Biochemist: Which surface of the target does the binder cover? The target is a carboxypeptidase regulatory-like domain-containing protein from Chitinophaga, possibly just one domain, and the binder is a 66-residue minibinder.

Target: MNRFLPFLLLFSLAGFAQQKSVYIINGREVDSAEMVGVKIKKIDVATGLRSTGMHERGGKRVLIVHLEDEQYNLFGIVTNERGKPIANAKVDTVQTDACGHFYLKGVKAGSRIMISRKGYADQFIDIYKRPDDLLTVQLRKK

Starting binder: SDIEITVYFDPDEDSVDVFELPLSDGSVLIIEAEYDAEEKKGYVSVYDSDGNEIEVPFSINLKVLQ

Folding the sequences together gives this model.
């Protein structure tokens, strides 16, 4: 029955059709472009928030995402900014080998992995889906 | 398994919200969610990017915040 009321609003307000969404996964904002290929179990969205301006047409719509329970095996290399491999960098529970390579088994979807090495700033990667290729992580000197 | 979407409405206000739902295949759907506080009923319509109303294979649950 109320289909006509929303239809009339949508017709007259092309700006509604331009509203973008942002996903929140484990408390972190993820752009919609990064969601391609991500396996979603559930999405929660709140509308008509109790504040007077929460449904205004200029802001992004927040989508709370719960991922499917999956695990991935990760292969990668850690390099400096010039692409030179870094040995003995810590990648979560393992360390890179002499060629800068690492293999990390059983990483849960939605995990954040820390990469660290003495003399370098910590780096983080978020794993939302099965990686297509070898992961490349660059560390920057402090 | 199918995606489950839950839309939560404020029980005290009429509302109309139109937002994008980017899918994992790269396509984008448009979700129109309406709540009629007098009738205490929520409605959802789904459109493709061309504006055609479509049926989707996933579940959409309508709930009221309390």
């Amino acid at each position: 029955m109320n289909r006509f009321l929303p239809f009339l609003l949508l017709f007259s307000l092309a700006g509604f059709a331009q509203q973008k969404s942002v996903y929140i996964i484990n408390g972190r904002e993820v752009d919609s472009a990064e969601m391609v290929g991500v396996k979603i179990k559930k999405i929660d969205v709140a509308t008509g928030l109790r504040s007077t301006g929460m449904h205004e047409r200029g802001g992004k719509r927040v989508l709370i995402v719960h991922l499917e329970d999956e695990q991935y095996n990760l292969f990668g290399i850690v390099t400096n900014e010039r692409g030179k491999p870094i040995a003995n960098a810590k990648v979560d529970t393992v360390q890179t080998d002499a060629c800068g390579h690492f293999y990390l088994k059983g990483v849960k979807a939605g995990s954040r992995i820390m990469i660290s090495r003495k003399g370098y700033a910590d780096q983080f990667i978020d794993i939302y889906k099965r990686p297509d290729d070898l992961l490349t992580v660059q560390l920057r000197k402090k | 398994s199918d995606i489950e979407i839950t839309v939560y409405f404020d029980p005290d206000e009429d509302s109309v919200d139109v937002f994008e739902l980017p899918l994992s295949d790269g396509s984008v759907l448009i979700i129109e969610a309406e709540y009629d506080a007098e009738e205490k009923k929520g409605y959802v319509s789904v459109y493709d990017s061309d504006g055609n109303e479509i049926e989707v294979p996933f579940s959409i649950n309508l709930k009221v915040l309390q």

Structural biologist: Mainly the target strand from K41 to A46, which pairs with the binder's first strand. The second binder strand reaches target Y23, R61 and L63. All structures and binding effects here are computed, not measured.

Biochemist: What do the binder replacements E13R, A33V and L65T do in round one?

Structural biologist: Predicted affinity is lower. Binder R13 puts a positive charge near target R50, plausibly causing repulsion. Positions 33 and 65 only graze the target either way, and the binder shifts, with its V7 leaving target V45.

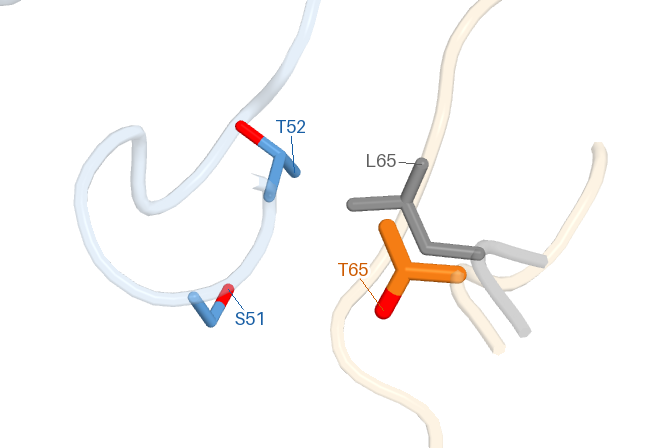
L65T near target S51 and T52, with the old side chain gray, the new one orange and target residues blue. The close-ups each come from a single predicted structure, whose polar contacts are dashed; only those that persist from model to model count as bonds in the text.

Biochemist: Round two brings D2S, Y8F and N61D.

Structural biologist: They lower predicted affinity. Binder Y8 rests against target D44 and pairs its backbone with V45 and T47; F8 keeps only a hydrogen bond to T47. Weaker strand pairing may be responsible, since the other two positions hardly engage the target.

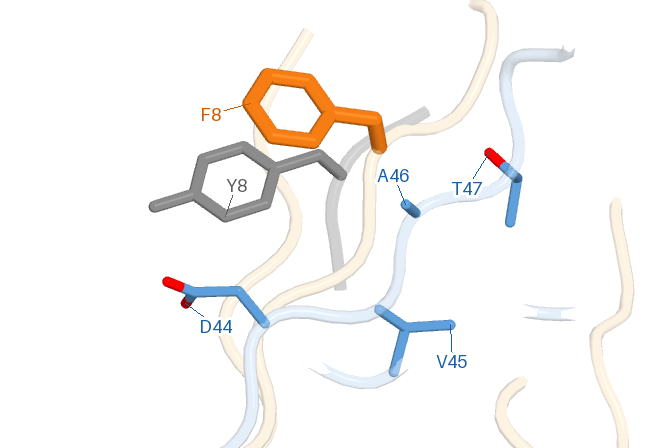
Y8F beside target D44 through T47.

Biochemist: And E4L, V7L and L21S?

Structural biologist: Again, predicted affinity is lower. Both new leucines retain their predecessors' contacts, while serine 21 no longer brushes target Y23. The contacts offer no clear explanation.

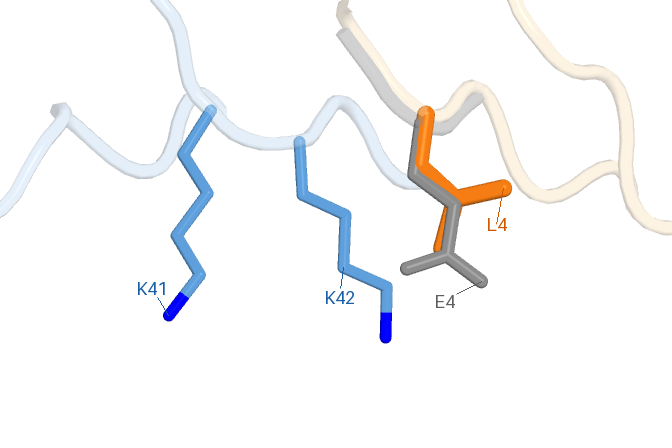
E4L beside target K41 and K42.

Biochemist: What about E4K, V16I and E53M?

Structural biologist: Predicted affinity is much lower. Binder K4 still pairs with target K41 and I43, though it adds positive charge beside two lysines. Positions 16 and 53 stay off the interface, but the binder moves and its S24 loses a backbone bond to target G37.

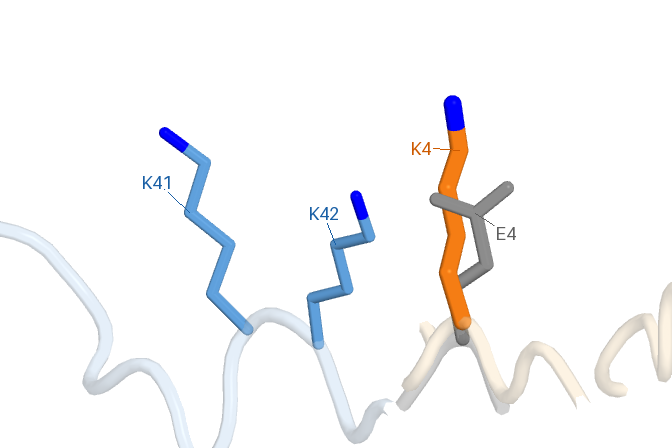
E4K beside target K41 and K42.

Biochemist: Round five has E4W, E13Q and E34Y.

Structural biologist: The result is far lower predicted affinity, with no reliable placement of the binder. Only position 4 starts with substantial contacts, but its effect cannot be separated out.

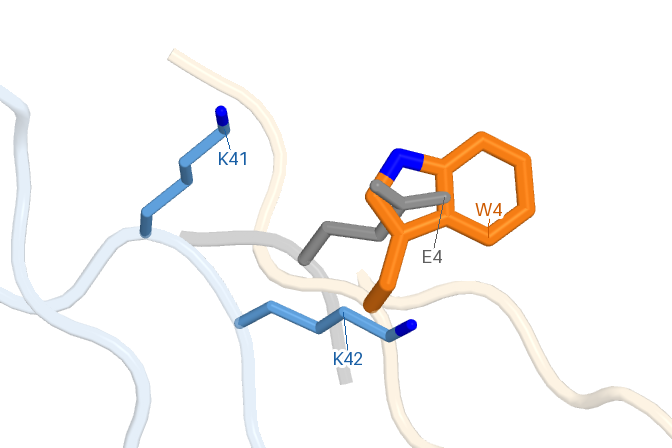
E4W with target K41 and K42.

Biochemist: How do D10Y, S15T and E32D fare?

Structural biologist: Predicted affinity is higher, and all three enter the running best. Binder position 10 trades contact with target G48 for packing against R50, and aromatic rings generally suit arginine. Binder T15 and F9 settle against target T47, and binder E13 hydrogen-bonds to the target's L49 backbone. D32 makes no lasting contact. No single replacement can take the credit.

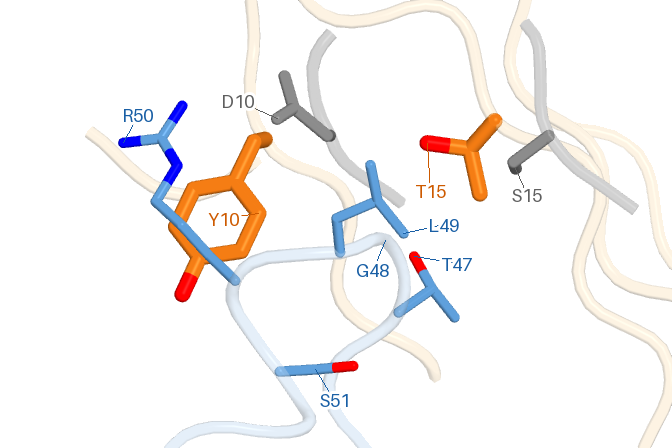
D10Y and S15T beside target T47 through S51.

Biochemist: From that design, what do Y8V, T15Q and S24P give?

Structural biologist: Much lower predicted affinity, and no trustworthy complex. Proline lacks a backbone NH, which could disrupt binder S24's bonding to target G37. Valine also removes the ring lying against target D44.

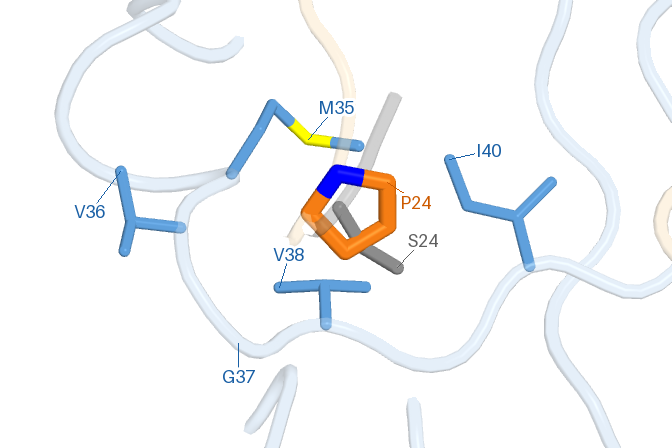
S24P with target M35, V36, G37, V38 and I40.

Biochemist: Round eight is F9Q, D17E and A33R.

Structural biologist: Here predicted affinity is lower. Binder E17 keeps the salt bridge to target R61 but loses the packing and the bond to G48's backbone, suggesting that aspartate's shorter reach fits better. Binder Q9 only skims target T47, R33 loses touch, and Y8's bonds to T47 break.

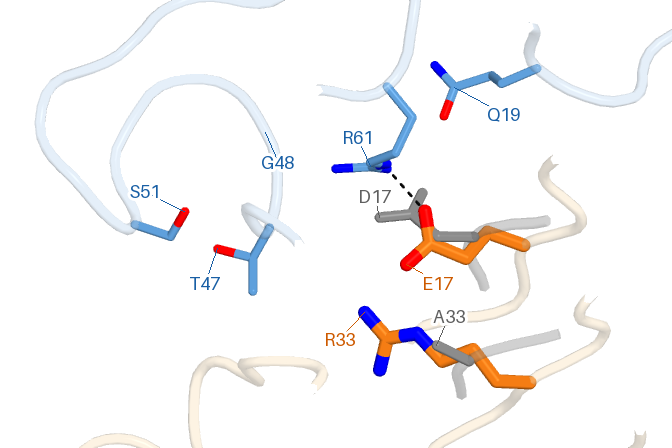
D17E and A33R with target Q19, T47, G48, S51 and R61.

Biochemist: Suppose the replacements are F9H, V18E and G26F.

Structural biologist: Then predicted affinity is far lower, and the binding position is uncertain. Binder F9 and V18 offer nonpolar surfaces to target T47 and F16, and both become polar. Losing the glycine could also strain the fold.

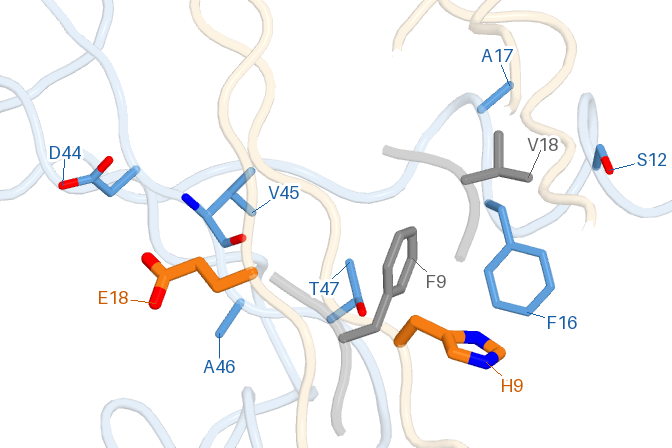
F9H and V18E, overlaid on the earlier pose, with target S12, F16, A17 and D44 through T47.

Biochemist: What happens with V7S, V18A and E20F?

Structural biologist: Predicted affinity is much lower, without a dependable pose. The smaller side chains offer less to target V45 and F16, and phenylalanine cannot form binder E20's salt bridge with target K20. Any of these might contribute.

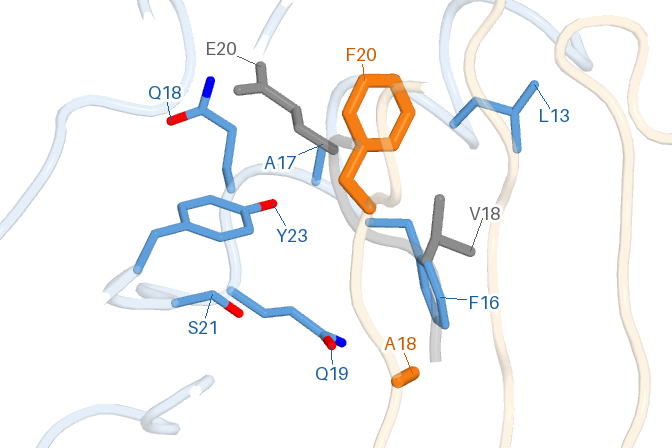
E20F and V18A with target L13, F16 through Q19, S21 and Y23.

Biochemist: Round eleven combines T6G, E13I and G51F.

Structural biologist: That gives far lower predicted affinity. Binder G6 retains its backbone bonds to target I43 and V45, though glycine generally destabilizes strands. Binder I13 leans on target L49, but the R50 salt bridge and L49 hydrogen bond are gone. A new contact between binder F51 and target L13 apparently does not compensate.

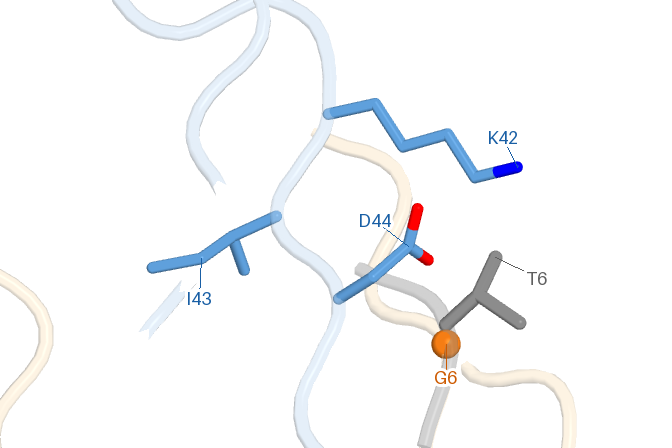
T6G beside target K42, I43 and D44.

Biochemist: And S1F, E4D and E13V?

Structural biologist: Predicted affinity is far lower, and the binder cannot be placed confidently. Valine removes the charge facing target R50, phenylalanine removes the hydroxyl at a position bonded to target E68, and aspartate is a poor strand former. Their shares are unknown.

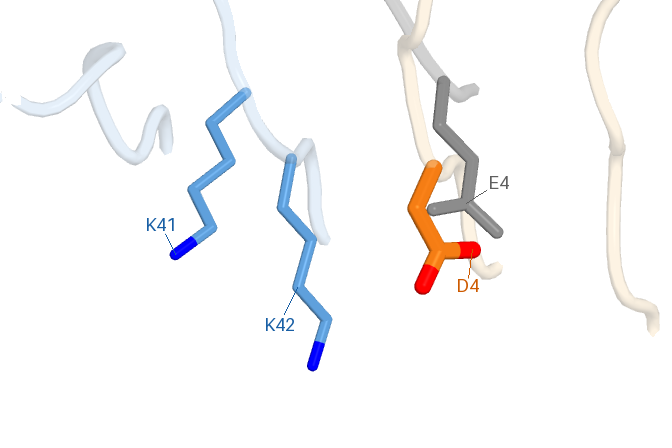
E4D with target K41 and K42.

Biochemist: Next come S1R, V7H and P22W.

Structural biologist: They leave predicted affinity much lower and the pose unresolved. Binder V7 and P22 fit against target V45 and Y23, so bulkier replacements may crowd those sites.

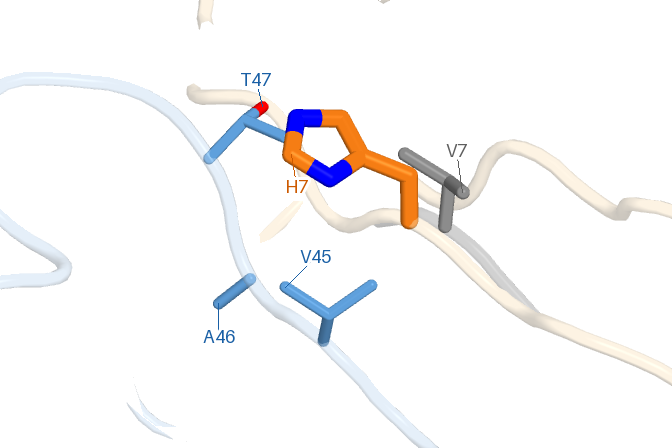
V7H, overlaid on the earlier pose, with target V45, A46 and T47.

Biochemist: What does round fourteen do with F19Y, S24A and A37P?

Structural biologist: Predicted affinity is higher, making this the running best. Binder Y19 preserves the ring's packing on target V45, R61 and L63 and adds T47, whose polar character may suit a hydroxyl. Binder A24 still holds target G37 but gives up a bond to V38, and P37 is off the interface. As the pose shifts, binder E20 swaps its salt bridge for a backbone bond to target Y23. The gain belongs to the set.

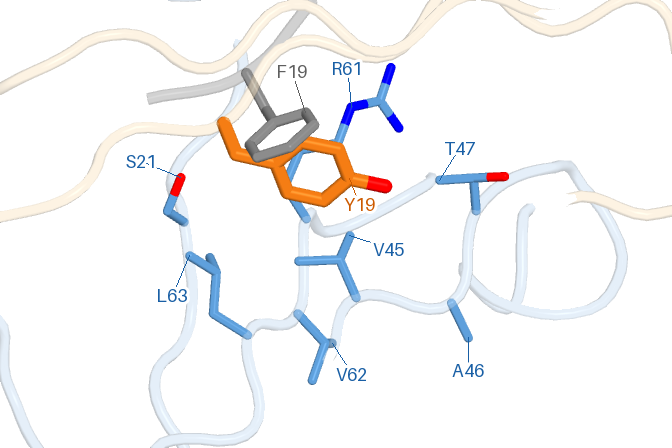
F19Y with target S21, V45 through T47 and R61 through L63.

Biochemist: What follows from P11A, S59R and I60V?

Structural biologist: Predicted affinity is about the same, and they are not kept. None of these positions steadily contacts the target, before or after.

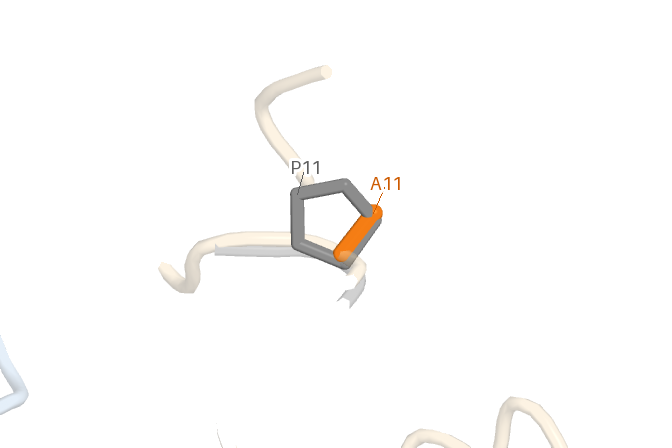
P11A, with no target residue near enough to draw.

Biochemist: How about V18E, G42A and I54V?

Structural biologist: Predicted affinity is much lower. Binder position 18 goes from glancing contacts to packing on target F16 and a backbone bond to R61, while binder E13 loses its bond to target L49. Positions 42 and 54 stay clear of the target. Contacts alone hardly explain such a drop.

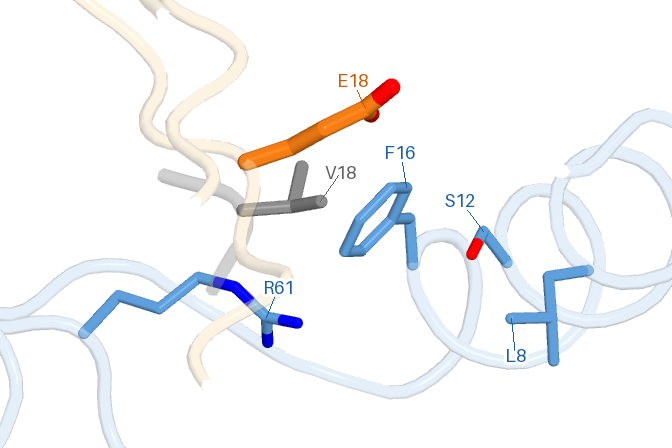
V18E with target L8, S12, F16 and R61.

Biochemist: Round seventeen has I30T, A33K and Y47H.

Structural biologist: The predicted affinity is lower. Binder Y47 packs against target L5 and L8, whereas the smaller, more polar histidine loses both. Binder T30 makes no contact, and K33 merely brushes the target strand. Binder Y8 and F9 also lose their hold on target T47, another plausible cost.

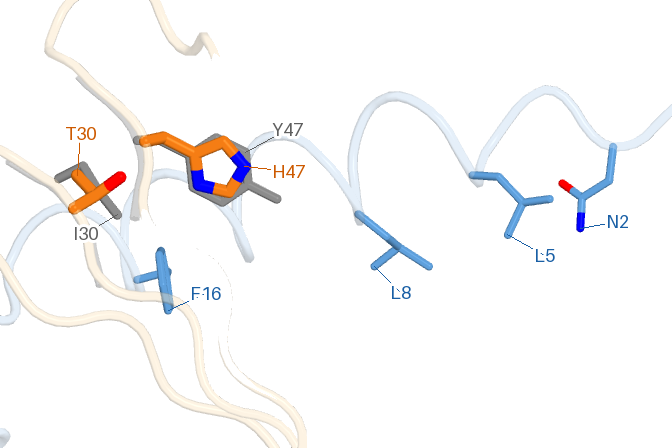
Y47H and I30T with target N2, L5, L8 and F16.

Biochemist: What if V18E comes with P11A and S59R?

Structural biologist: Predicted affinity is essentially unchanged, so the running best stays. Binder E18 again makes a backbone bond to target R61, and the other two remain out of contact. Glutamate can evidently be tolerated here, which points to G42A or I54V in round sixteen, perhaps acting through the binder's fold.

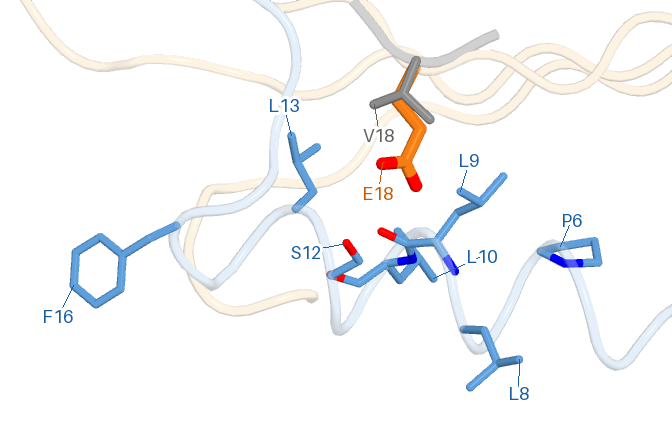
V18E with target P6, L8, L9, L10, S12, L13 and F16.

Biochemist: Which design is best overall?

Structural biologist: The one from round fourteen, carrying D10Y, S15T, E32D, F19Y, S24A and A37P. Its predicted affinity is far higher than the starting binder's, and its modelled interface is confident.

Final binder: SDIEITVYFYPDEDTVDVYELPLADGSVLIIDAEYDPEEKKGYVSVYDSDGNEIEVPFSINLKVLQ

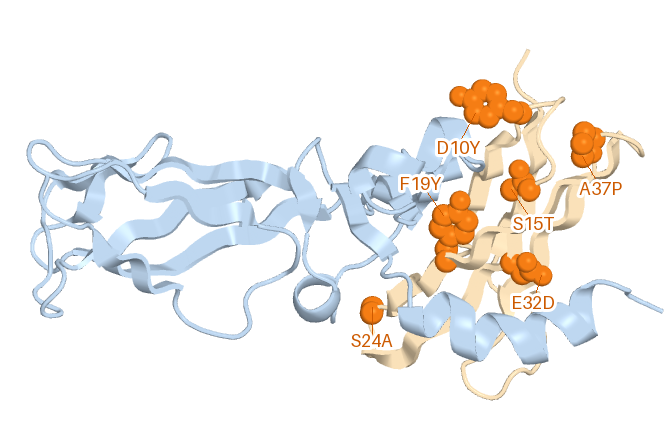
The final complex, with the target pale blue, the binder pale orange and changed side chains as orange spheres.

Biochemist: So what does this target want from a binder?

Structural biologist: The predictions favor a strand pairing with target K41 through T47 through binder E4, T6 and Y8, with nonpolar V7 and F9 alongside. They favor tyrosines at binder 10, against target R50; at 19, against V45, T47, R61 and L63; and at 47, against L5 and L8. Acidic binder residues meet the target's arginines: D12 and E13 at R50, and D17 at R61. Compact binder P22 and A24 cover target Y23 and G37.

They disfavor removing or reversing the charge at binder 13, changing E4, making 7 or 9 polar, and putting glycine at 6 or proline at 24. Because replacements come in groups, these preferences remain inferences.